The target is a ChrR-like cupin domain-containing protein from an unclassified member of Candidatus Bathyarchaeota.

Target sequence: MFKFLNFKDIEWKDAPRGYYLSNVKQHTLWEDKKTGATLALVKFPKGVADKIHTHPEANQITIGLSGEIEMPNGIVPMLPNMAATASKGGKHGATNFTKDSIVLFFWDGPPKPKVEE

Starting nanobody, with residues numbered sequentially along the chain: QVQLVESGGGVVQPGRSLRLSCAASGSTSRIFLMGWYRQAPGKQRELVASIGSRSGVTNYADSVKGRFTISRDNSKNTMYLQMNSLKPEDTAVYYCYAVASLTGDLYDTGAEEYWGQGTQVTVSS

Structure prediction before any mutation:
């Protein structure tokens, strides 16, 4: 049976990661309880979202759905035809959203973020 | 490599102002975010304000909104924090903070953070 979701009907929850610098919301679309792999929509307010962190147990793939992010070479609109990755254990974060944004996240294992001290 | 040097800290009475400066040097072309953290005795380091390197988009902790203003002078690679209406609870070591991309590639999310040595701000009567 197919399941349908209209984004207008999403009940956004506080994102479960303890490293936020803004009021980030999340909706988990799918989770494999055996592997911890997770697919989620994440809503970011304008501004810097997170501390520098890693995902020691997962690679991360992101696809921008709406909004805008600042990169060193320029501002990059978040369109469905754009994606980014962070390798398992790779440091990333301090993401500066120049507009309220919605991003699709996939982790191929449990996200379990670790903040570097 | 990026080096950050803060200045402008000091002791002031409540209600007064201070302006902190942070000069960035070294491999600054990959910096995409700059900001200020602070740490009061016995507390964890907290983000005070941030500014996008190219966009100028700012973010502030709720405790400082309306009182503090972050800005940047791109021609001098210098960031400022104007701190108005200072309160005793603003007393802390203030650290300049910068984040740079690891490779400079447009879609590479890899990043590294850099910290200054800190400058003391004390607000007391």
């Amino acid at each position: 049976m197919f399941k349908f979701l209209n984004f207008k009907d999403i009940e956004w929850k506080d994102a479960p990661r303890g490293y936020y610098l803004s009021n980030v919301k999340q909706h988990t679309l799918w989770e494999d309880k055996k592997t911890g792999a997770t697919l989620a929509l994440v809503k970011f307010p304008k501004g810097v979202a997170d501390k520098i962190h890693t995902h020691p147990e997962a690679n991360q793939i992101t696809i921008g759905l709406s909004g805008e992010i600042e990169m060193p070479n320029g501002i990059v609109p978040m369109l469905p035809n754009m994606a980014a990755t962070a390798s398992k254990g790779g440091k990333h974060g301090a993401t500066n959203f120049t507009k309220d944004s919605i991003v699709l996240f996939f982790w191929d294992g449990p996200p379990k973020p670790k903040v570097e001290e | 490599q990026v080096q950050l040097v803060e200045s402008g800290g000091g002791v002031v009475q409540p209600g007064r102002s201070l302006r902190l400066s942070c000069a960035a040097s070294g491999s600054t072309s990959r910096i995409f975010l700059m900001g200020w953290y602070r740490q009061a005795p016995g507390k964890q380091r907290e983000l005070v304000a941030s500014i996008g390197s190219r966009s100028g988009v700012t973010n502030y902790a709720d405790s400082v909104k309306g009182r503090f203003t972050i800005s940047r002078d791109n021609s001098k690679n210098t960031m400022y924090l104007q701190m108005n209406s200072l309160k005793p609870e603003d007393t802390a070591v203030y650290y300049c903070y910068a984040v740079a991309s690891l490779t400079g590639d447009l879609y590479d999310t890899g990043a590294e953070e850099y910290w200054g040595q800190g400058t003391q701000v004390t607000v007391s009567s």

All structures and binding effects described here are computed predictions; none has been measured.

The first candidate carries Val57→Tyr/Tyr107→His, and by the score it is far inferior to the starting nanobody, which remains the template. Val57, in CDR2, lies against target Lys46 and Thr98, while Tyr107, in CDR3, lies against target Val76 and Met82. The model places neither replacement reliably, so there are no new contacts to compare. Tyrosine is much bulkier than valine and may not fit the space that Val57 occupies, but the shared result cannot be divided between the two edits.

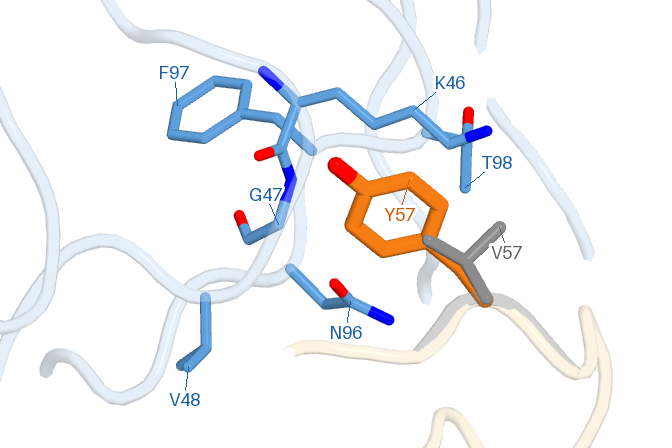
Close-up of Val57→Tyr laid onto the template's pose, with the old side chain in gray, the new one in orange and target residues Lys46, Gly47, Val48, Asn96, Phe97 and Thr98 in blue. These views use one predicted model apiece and draw its polar contacts as dashes; the text follows the consensus of the predictions, so the two can differ.

The next candidate, Tyr107→Trp/Thr109→Gln, is predicted to strengthen binding and becomes the template. Both edits lie in CDR3. Trp107 gives up the contacts with target Val76 and Met82 and rests instead on Ala83, Ala84 and Thr85, with a backbone-to-backbone hydrogen bond to Thr85. Thr109 has a single side-chain hydrogen bond, to the backbone of Thr85. Gln109 reaches the side chains of target Gln60 and Thr62 and the backbone of Ala86, touches Ala84, Thr85 and Ala86, and pairs with Thr85 through its backbone. The longer, polar glutamine plausibly contributes through these added hydrogen bonds, although the edits are not tested separately.

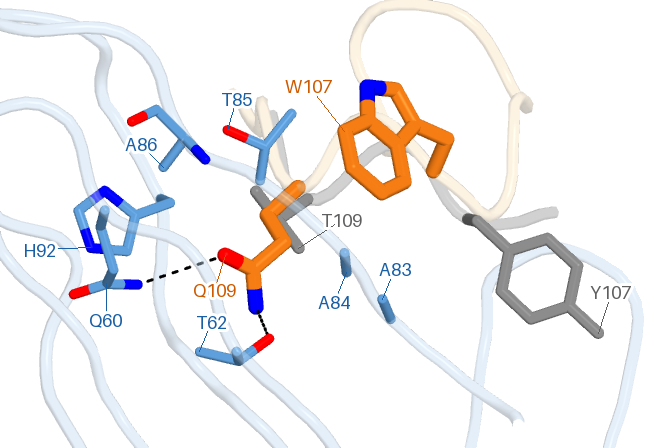
Close-up of Thr109→Gln and Tyr107→Trp, with target residues Gln60, Thr62, Ala83, Ala84, Thr85, Ala86 and His92.

Ser50→Gly/Glu113→Ser comes next, and it is expected to reduce affinity severely; the template stands. Ser50, in CDR2, makes only marginal contact with target Val48, whereas Glu113, near the end of CDR3, lies against target Ile52. Neither new residue is positioned with any confidence. Serine is shorter than glutamate and may fail to cover Ile52, but the contacts leave the size of the loss largely unexplained.

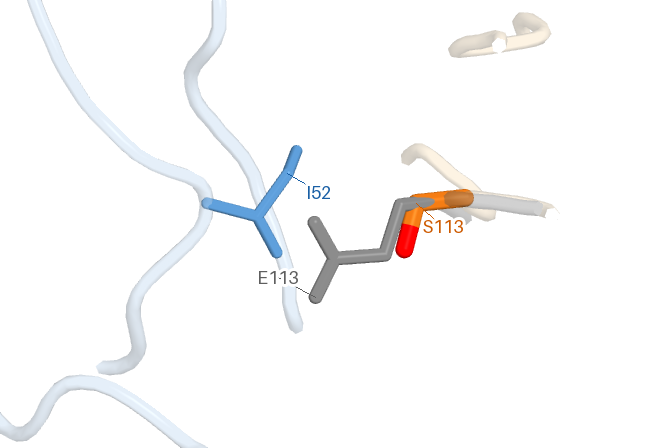
Close-up of Glu113→Ser laid onto the template's pose, with target residue Ile52.

With Ser55→Glu/Val57→Leu, two edits in CDR2, the candidate is far inferior to the template by the score and is set aside. Ser55 hydrogen-bonds to target Glu70 through both its backbone and its side chain, and it also touches Ile75. Glu55 has no lasting contact with the target. Leu57 keeps the contact with Thr98 and adds one with Glu70. Nearby, binder Ser53 gains a side-chain hydrogen bond to Glu70, while binder Arg54 loses its backbone hydrogen bond to the same residue. Repulsion between the negative charges of Glu55 and target Glu70 is a likely contributor, though Leu57 may share the blame.

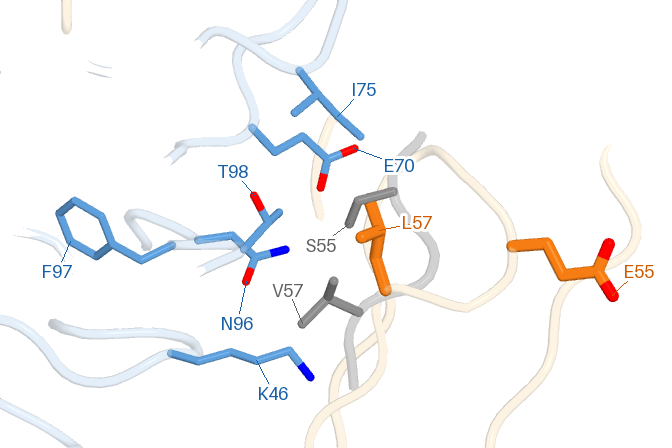
Close-up of Val57→Leu and Ser55→Glu, with target residues Lys46, Glu70, Ile75, Asn96, Phe97 and Thr98.

The candidate with Gly52→His/Ser53→Arg is predicted to weaken binding, so the template does not change. Gly52, in CDR2, has only slight contact with target Glu70 and Asn96. His52 does much more: it lies against Val48, Glu70 and Asn96 and hydrogen-bonds to the backbone of Ala94. Its neighbor moves the other way, as Ser53 has a backbone hydrogen bond to Glu70 and Arg53 merely grazes that residue. Elsewhere, binder Leu33 loses Asn96, Val57 loses Thr98, and Val99 exchanges Ala94 for Ile52. The gains at His52 may be outweighed by these losses, but the contacts alone do not settle the matter.

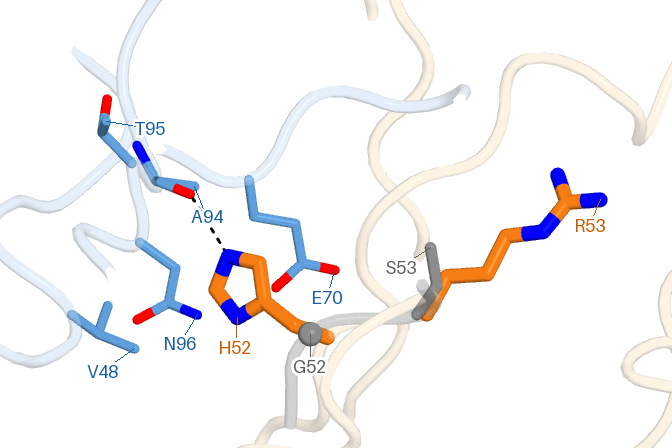
Close-up of Gly52→His and Ser53→Arg, with target residues Val48, Glu70, Ala94, Thr95 and Asn96.

Phe32→Asn/Asp108→Gln produces a candidate that is expected to bind much more weakly than the template, which is retained. Phe32, in CDR1, rests on target Pro72; Asn32 makes only faint contact with Glu70, Met71 and Pro72. In CDR3, residue 108 is marginal both before and after, with Asp108 near Thr85 and Gln108 near Thr85 and Ser87. Binder Gln109 also loses its hydrogen bond to Thr62 and its contact with Ala86. A small polar side chain is probably a poor substitute for an aromatic ring against proline, although the edit at 108 could also have disturbed Gln109.

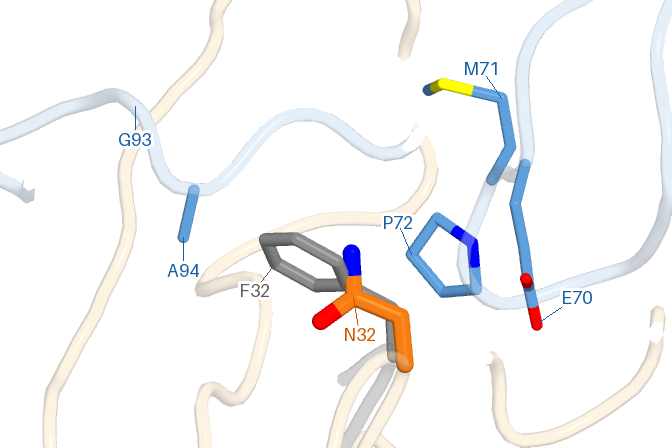
Close-up of Phe32→Asn, with target residues Glu70, Met71, Pro72, Gly93 and Ala94.

When Phe32→Tyr/Ala111→Glu is tried, the candidate is far inferior by the score, and the template is kept. Ala111, in CDR3, forms a backbone-to-backbone hydrogen bond with target Lys91, and Phe32 again covers Pro72. The model gives no dependable position for Tyr32 or Glu111. Tyrosine preserves the aromatic ring, and glutamate carries a charge opposite to that of Lys91, so simple chemistry does not account for this result.

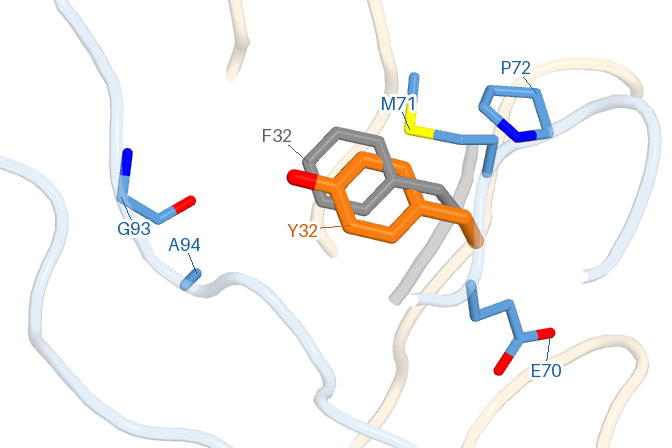
Close-up of Phe32→Tyr, with target residues Glu70, Met71, Pro72, Gly93 and Ala94.

Val57→Ile/Gln109→Phe is likewise predicted to weaken binding by a wide margin, and the template carries on unaltered. Ile57 keeps the contact that Val57 makes with target Thr98. The larger change is at 109: Phe109 loses the side-chain hydrogen bonds to Gln60, Thr62 and the backbone of Ala86. It rests on Ile69, Met71 and Ala84 instead and retains the backbone pairing with Thr85. Binder Trp107 also gains contact with Val76. Phenylalanine's side chain cannot form the hydrogen bonds that glutamine does, which probably costs more than the new nonpolar contacts return, but a contribution from Ile57 is not excluded.

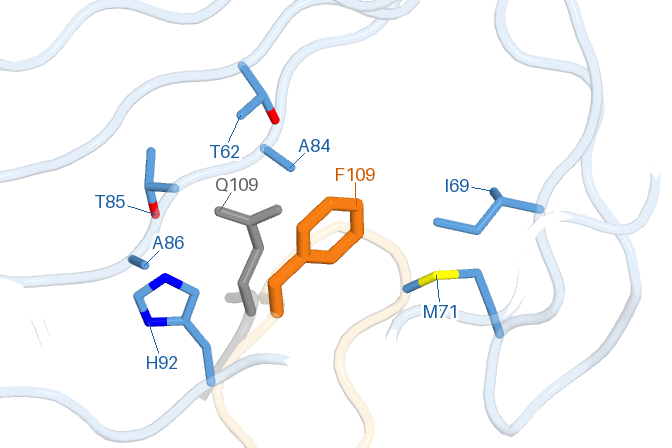
Close-up of Gln109→Phe, with target residues Thr62, Ile69, Met71, Ala84, Thr85, Ala86 and His92.

The candidate bearing Phe32→Val/Val99→Ile is far inferior to the template by the score and is not adopted. In the template, Phe32 touches target Pro72, and Val99, in CDR3, touches Ala94. Neither Val32 nor Ile99 has a trustworthy placement. Valine has no aromatic ring to set against Pro72, which may matter, but the effect of the modest enlargement at 99 cannot be separated from it.

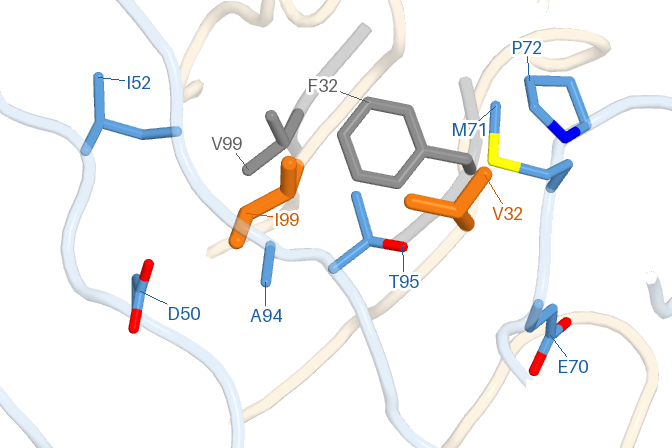
Close-up of Phe32→Val and Val99→Ile, with target residues Asp50, Ile52, Glu70, Met71, Pro72, Ala94 and Thr95.

Ser55→Ile/Trp107→Phe is expected to reduce affinity strongly, leaving the template in place. Ile55 preserves the backbone hydrogen bond to target Glu70 and the contact with Ile75, and it touches Glu70 as well, but the side-chain hydrogen bond to Glu70 is gone. Phe107 keeps Ala83 and the backbone pairing with Thr85 while losing the side-chain contacts with Ala84 and Thr85. Isoleucine's nonpolar side chain cannot replace serine's hydrogen bond to Glu70, a plausible part of the loss; the share due to Phe107 is unknown.

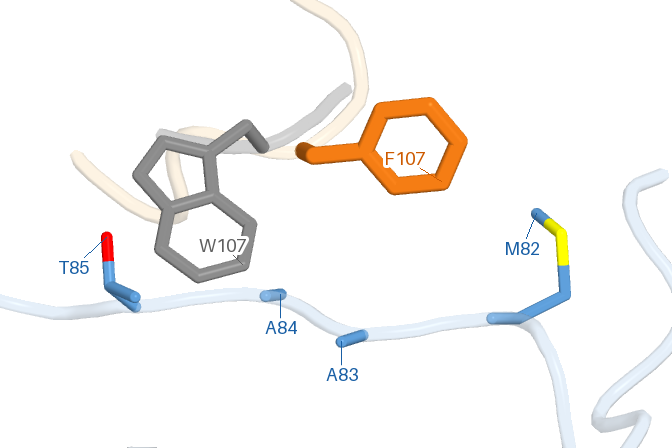
Close-up of Trp107→Phe, with target residues Met82, Ala83, Ala84 and Thr85.

Phe32→Tyr/Ser101→Arg gives a candidate that is superior by the score, and both edits enter the template. Tyr32 keeps Pro72, adds contact with target Met71 and forms a side-chain hydrogen bond to the backbone of Gly93. In CDR3, Ser101 touches only Pro72, whereas Arg101 covers both Met71 and Pro72. Binder Val99 also gains Ile52. Tyrosine probably helps by combining an aromatic ring with a polar hydroxyl, and arginine by its greater reach, but their separate contributions are not resolved.

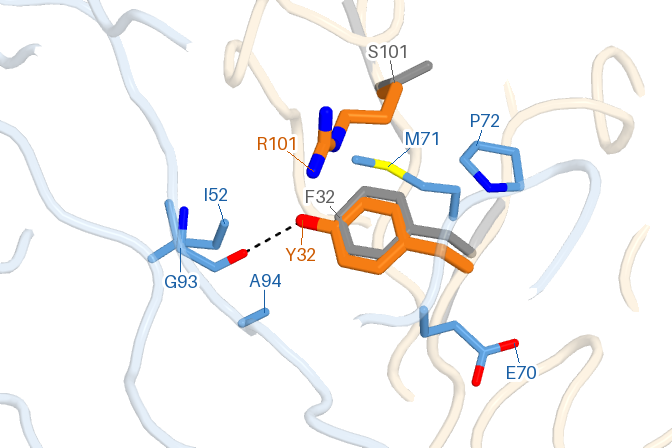
Close-up of Phe32→Tyr and Ser101→Arg, with target residues Ile52, Glu70, Met71, Pro72, Gly93 and Ala94.

For Leu33→Ala/Val57→Asp, the prediction is much weaker binding, and the template persists. Leu33, in CDR1, lies against target Ala94 and Asn96, and Val57 against Lys46 and Thr98. Neither Ala33 nor Asp57 is modelled with confidence. Alanine offers less nonpolar surface than leucine, a possible source of loss. Asp57 could in principle attract the positively charged Lys46, yet no such benefit appears in the outcome.

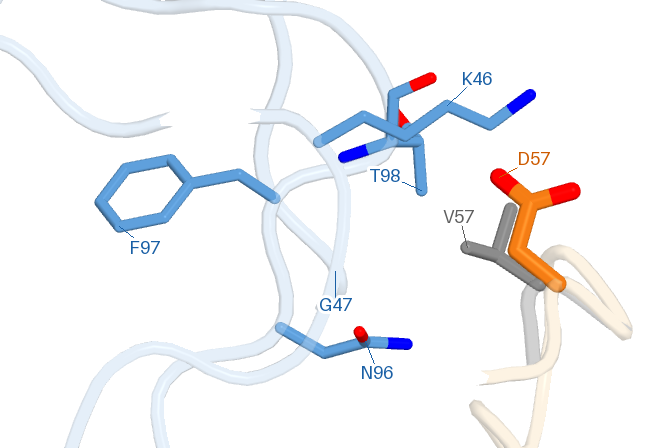
Close-up of Val57→Asp laid onto the template's pose, with target residues Lys46, Gly47, Asn96, Phe97 and Thr98.

Val99→Tyr/Trp107→Phe, both in CDR3, makes the candidate far inferior by the score, so neither edit is taken up. Val99 sits against target Ile52 and Ala94; Trp107 touches Ala83 and Ala84 and pairs with Thr85 through its backbone. Both replacements lack a reliable position. Tyrosine is considerably larger than valine and may crowd the site near Ile52 and Ala94, though the pair leaves this unproven.

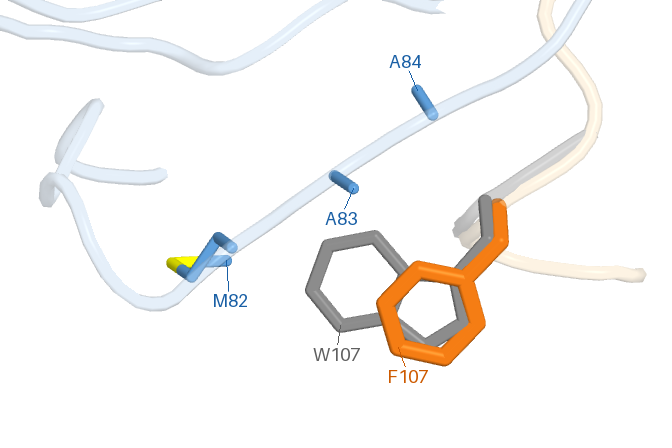
Close-up of Trp107→Phe, with target residues Met82, Ala83 and Ala84.

Asn59→Leu/Trp107→Gly is predicted to strengthen binding, and this candidate becomes the template. In CDR2, Asn59 touches target Val48, while Leu59 touches both Val48 and Leu21. Gly107 gives up the tryptophan's contacts with Ala83 and Ala84 but keeps the backbone pairing with Thr85. Other binder residues gain contacts: Leu47 with Leu21, Arg54 with the backbone of Asn73 through a side-chain hydrogen bond, and Ser55 with Thr98. Leucine suits this nonpolar patch better than asparagine, which may explain part of the gain; whether Gly107 helps or is merely tolerated remains open.

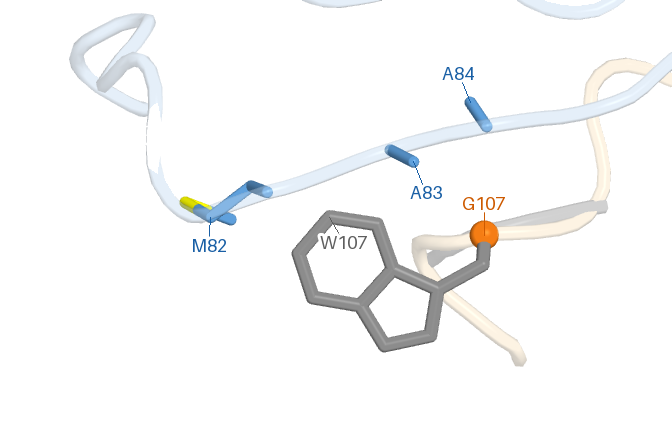
Close-up of Trp107→Gly, with target residues Met82, Ala83 and Ala84.

Arg54→His/Gly104→Ser leaves predicted affinity essentially unchanged, and the template is not replaced. Arg54, in CDR2, has a backbone hydrogen bond to target Glu70, side-chain hydrogen bonds to the backbones of Pro72 and Asn73, and contact with Gly74. His54 keeps the first and the last, loses the side-chain hydrogen bonds and adds contact with Ile75. Residue 104, in CDR3, has no lasting contact in either form. The retained backbone hydrogen bond and the new contact may offset what is lost.

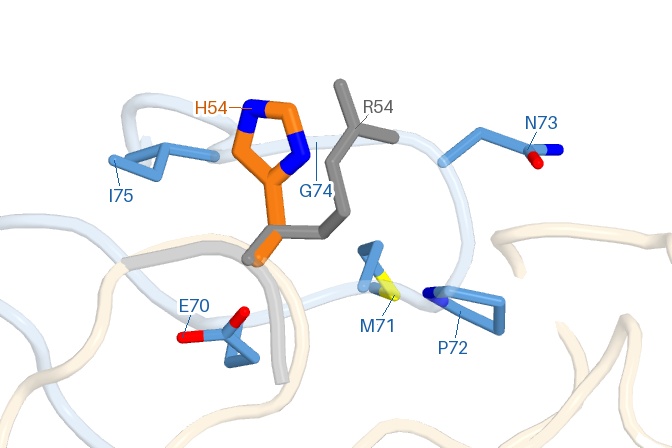
Close-up of Arg54→His, with target residues Glu70, Met71, Pro72, Asn73, Gly74 and Ile75.

The best design overall is therefore the template formed by Asn59→Leu/Trp107→Gly. It differs from the starting nanobody by Phe32→Tyr, Asn59→Leu, Ser101→Arg, Tyr107→Gly and Thr109→Gln, and it is far superior by the score.

Final nanobody sequence: QVQLVESGGGVVQPGRSLRLSCAASGSTSRIYLMGWYRQAPGKQRELVASIGSRSGVTLYADSVKGRFTISRDNSKNTMYLQMNSLKPEDTAVYYCYAVARLTGDLGDQGAEEYWGQGTQVTVSS

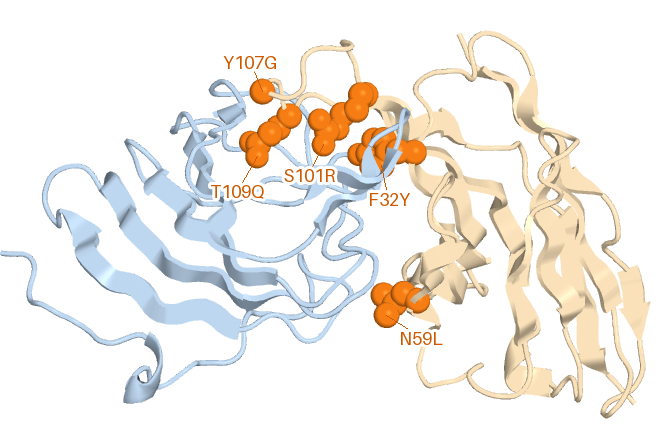
The whole final complex, with the target in pale blue, the binder in pale orange and the side chains that differ from the start shown as orange spheres.

Taken together, the predictions favor a binder that joins nonpolar contacts to a few well-placed hydrogen bonds. Position 32 appears to want an aromatic side chain against target Pro72, with tyrosine able to add a hydrogen bond to Gly93, although its success depends on the accompanying edit. Position 59 favors leucine beside Leu21 and Val48, and position 101 a long side chain such as arginine over Met71 and Pro72. At 109, glutamine is favored for its hydrogen bonds to Gln60 and Thr62. Serine at 55 is best kept for its hydrogen bonds to Glu70; acidic or purely nonpolar replacements are better avoided.

Valine is the safest choice at 57, where tyrosine, leucine, isoleucine and aspartate all appear in much weaker candidates, and also at 99, where isoleucine and tyrosine do. Leu33 and Glu113 are likewise worth keeping, on thinner evidence. Position 107 does not need a large side chain, since glycine retains the backbone pairing with Thr85, and position 54 seems to tolerate histidine. Because every candidate combines two edits, these preferences are guides rather than isolated effects.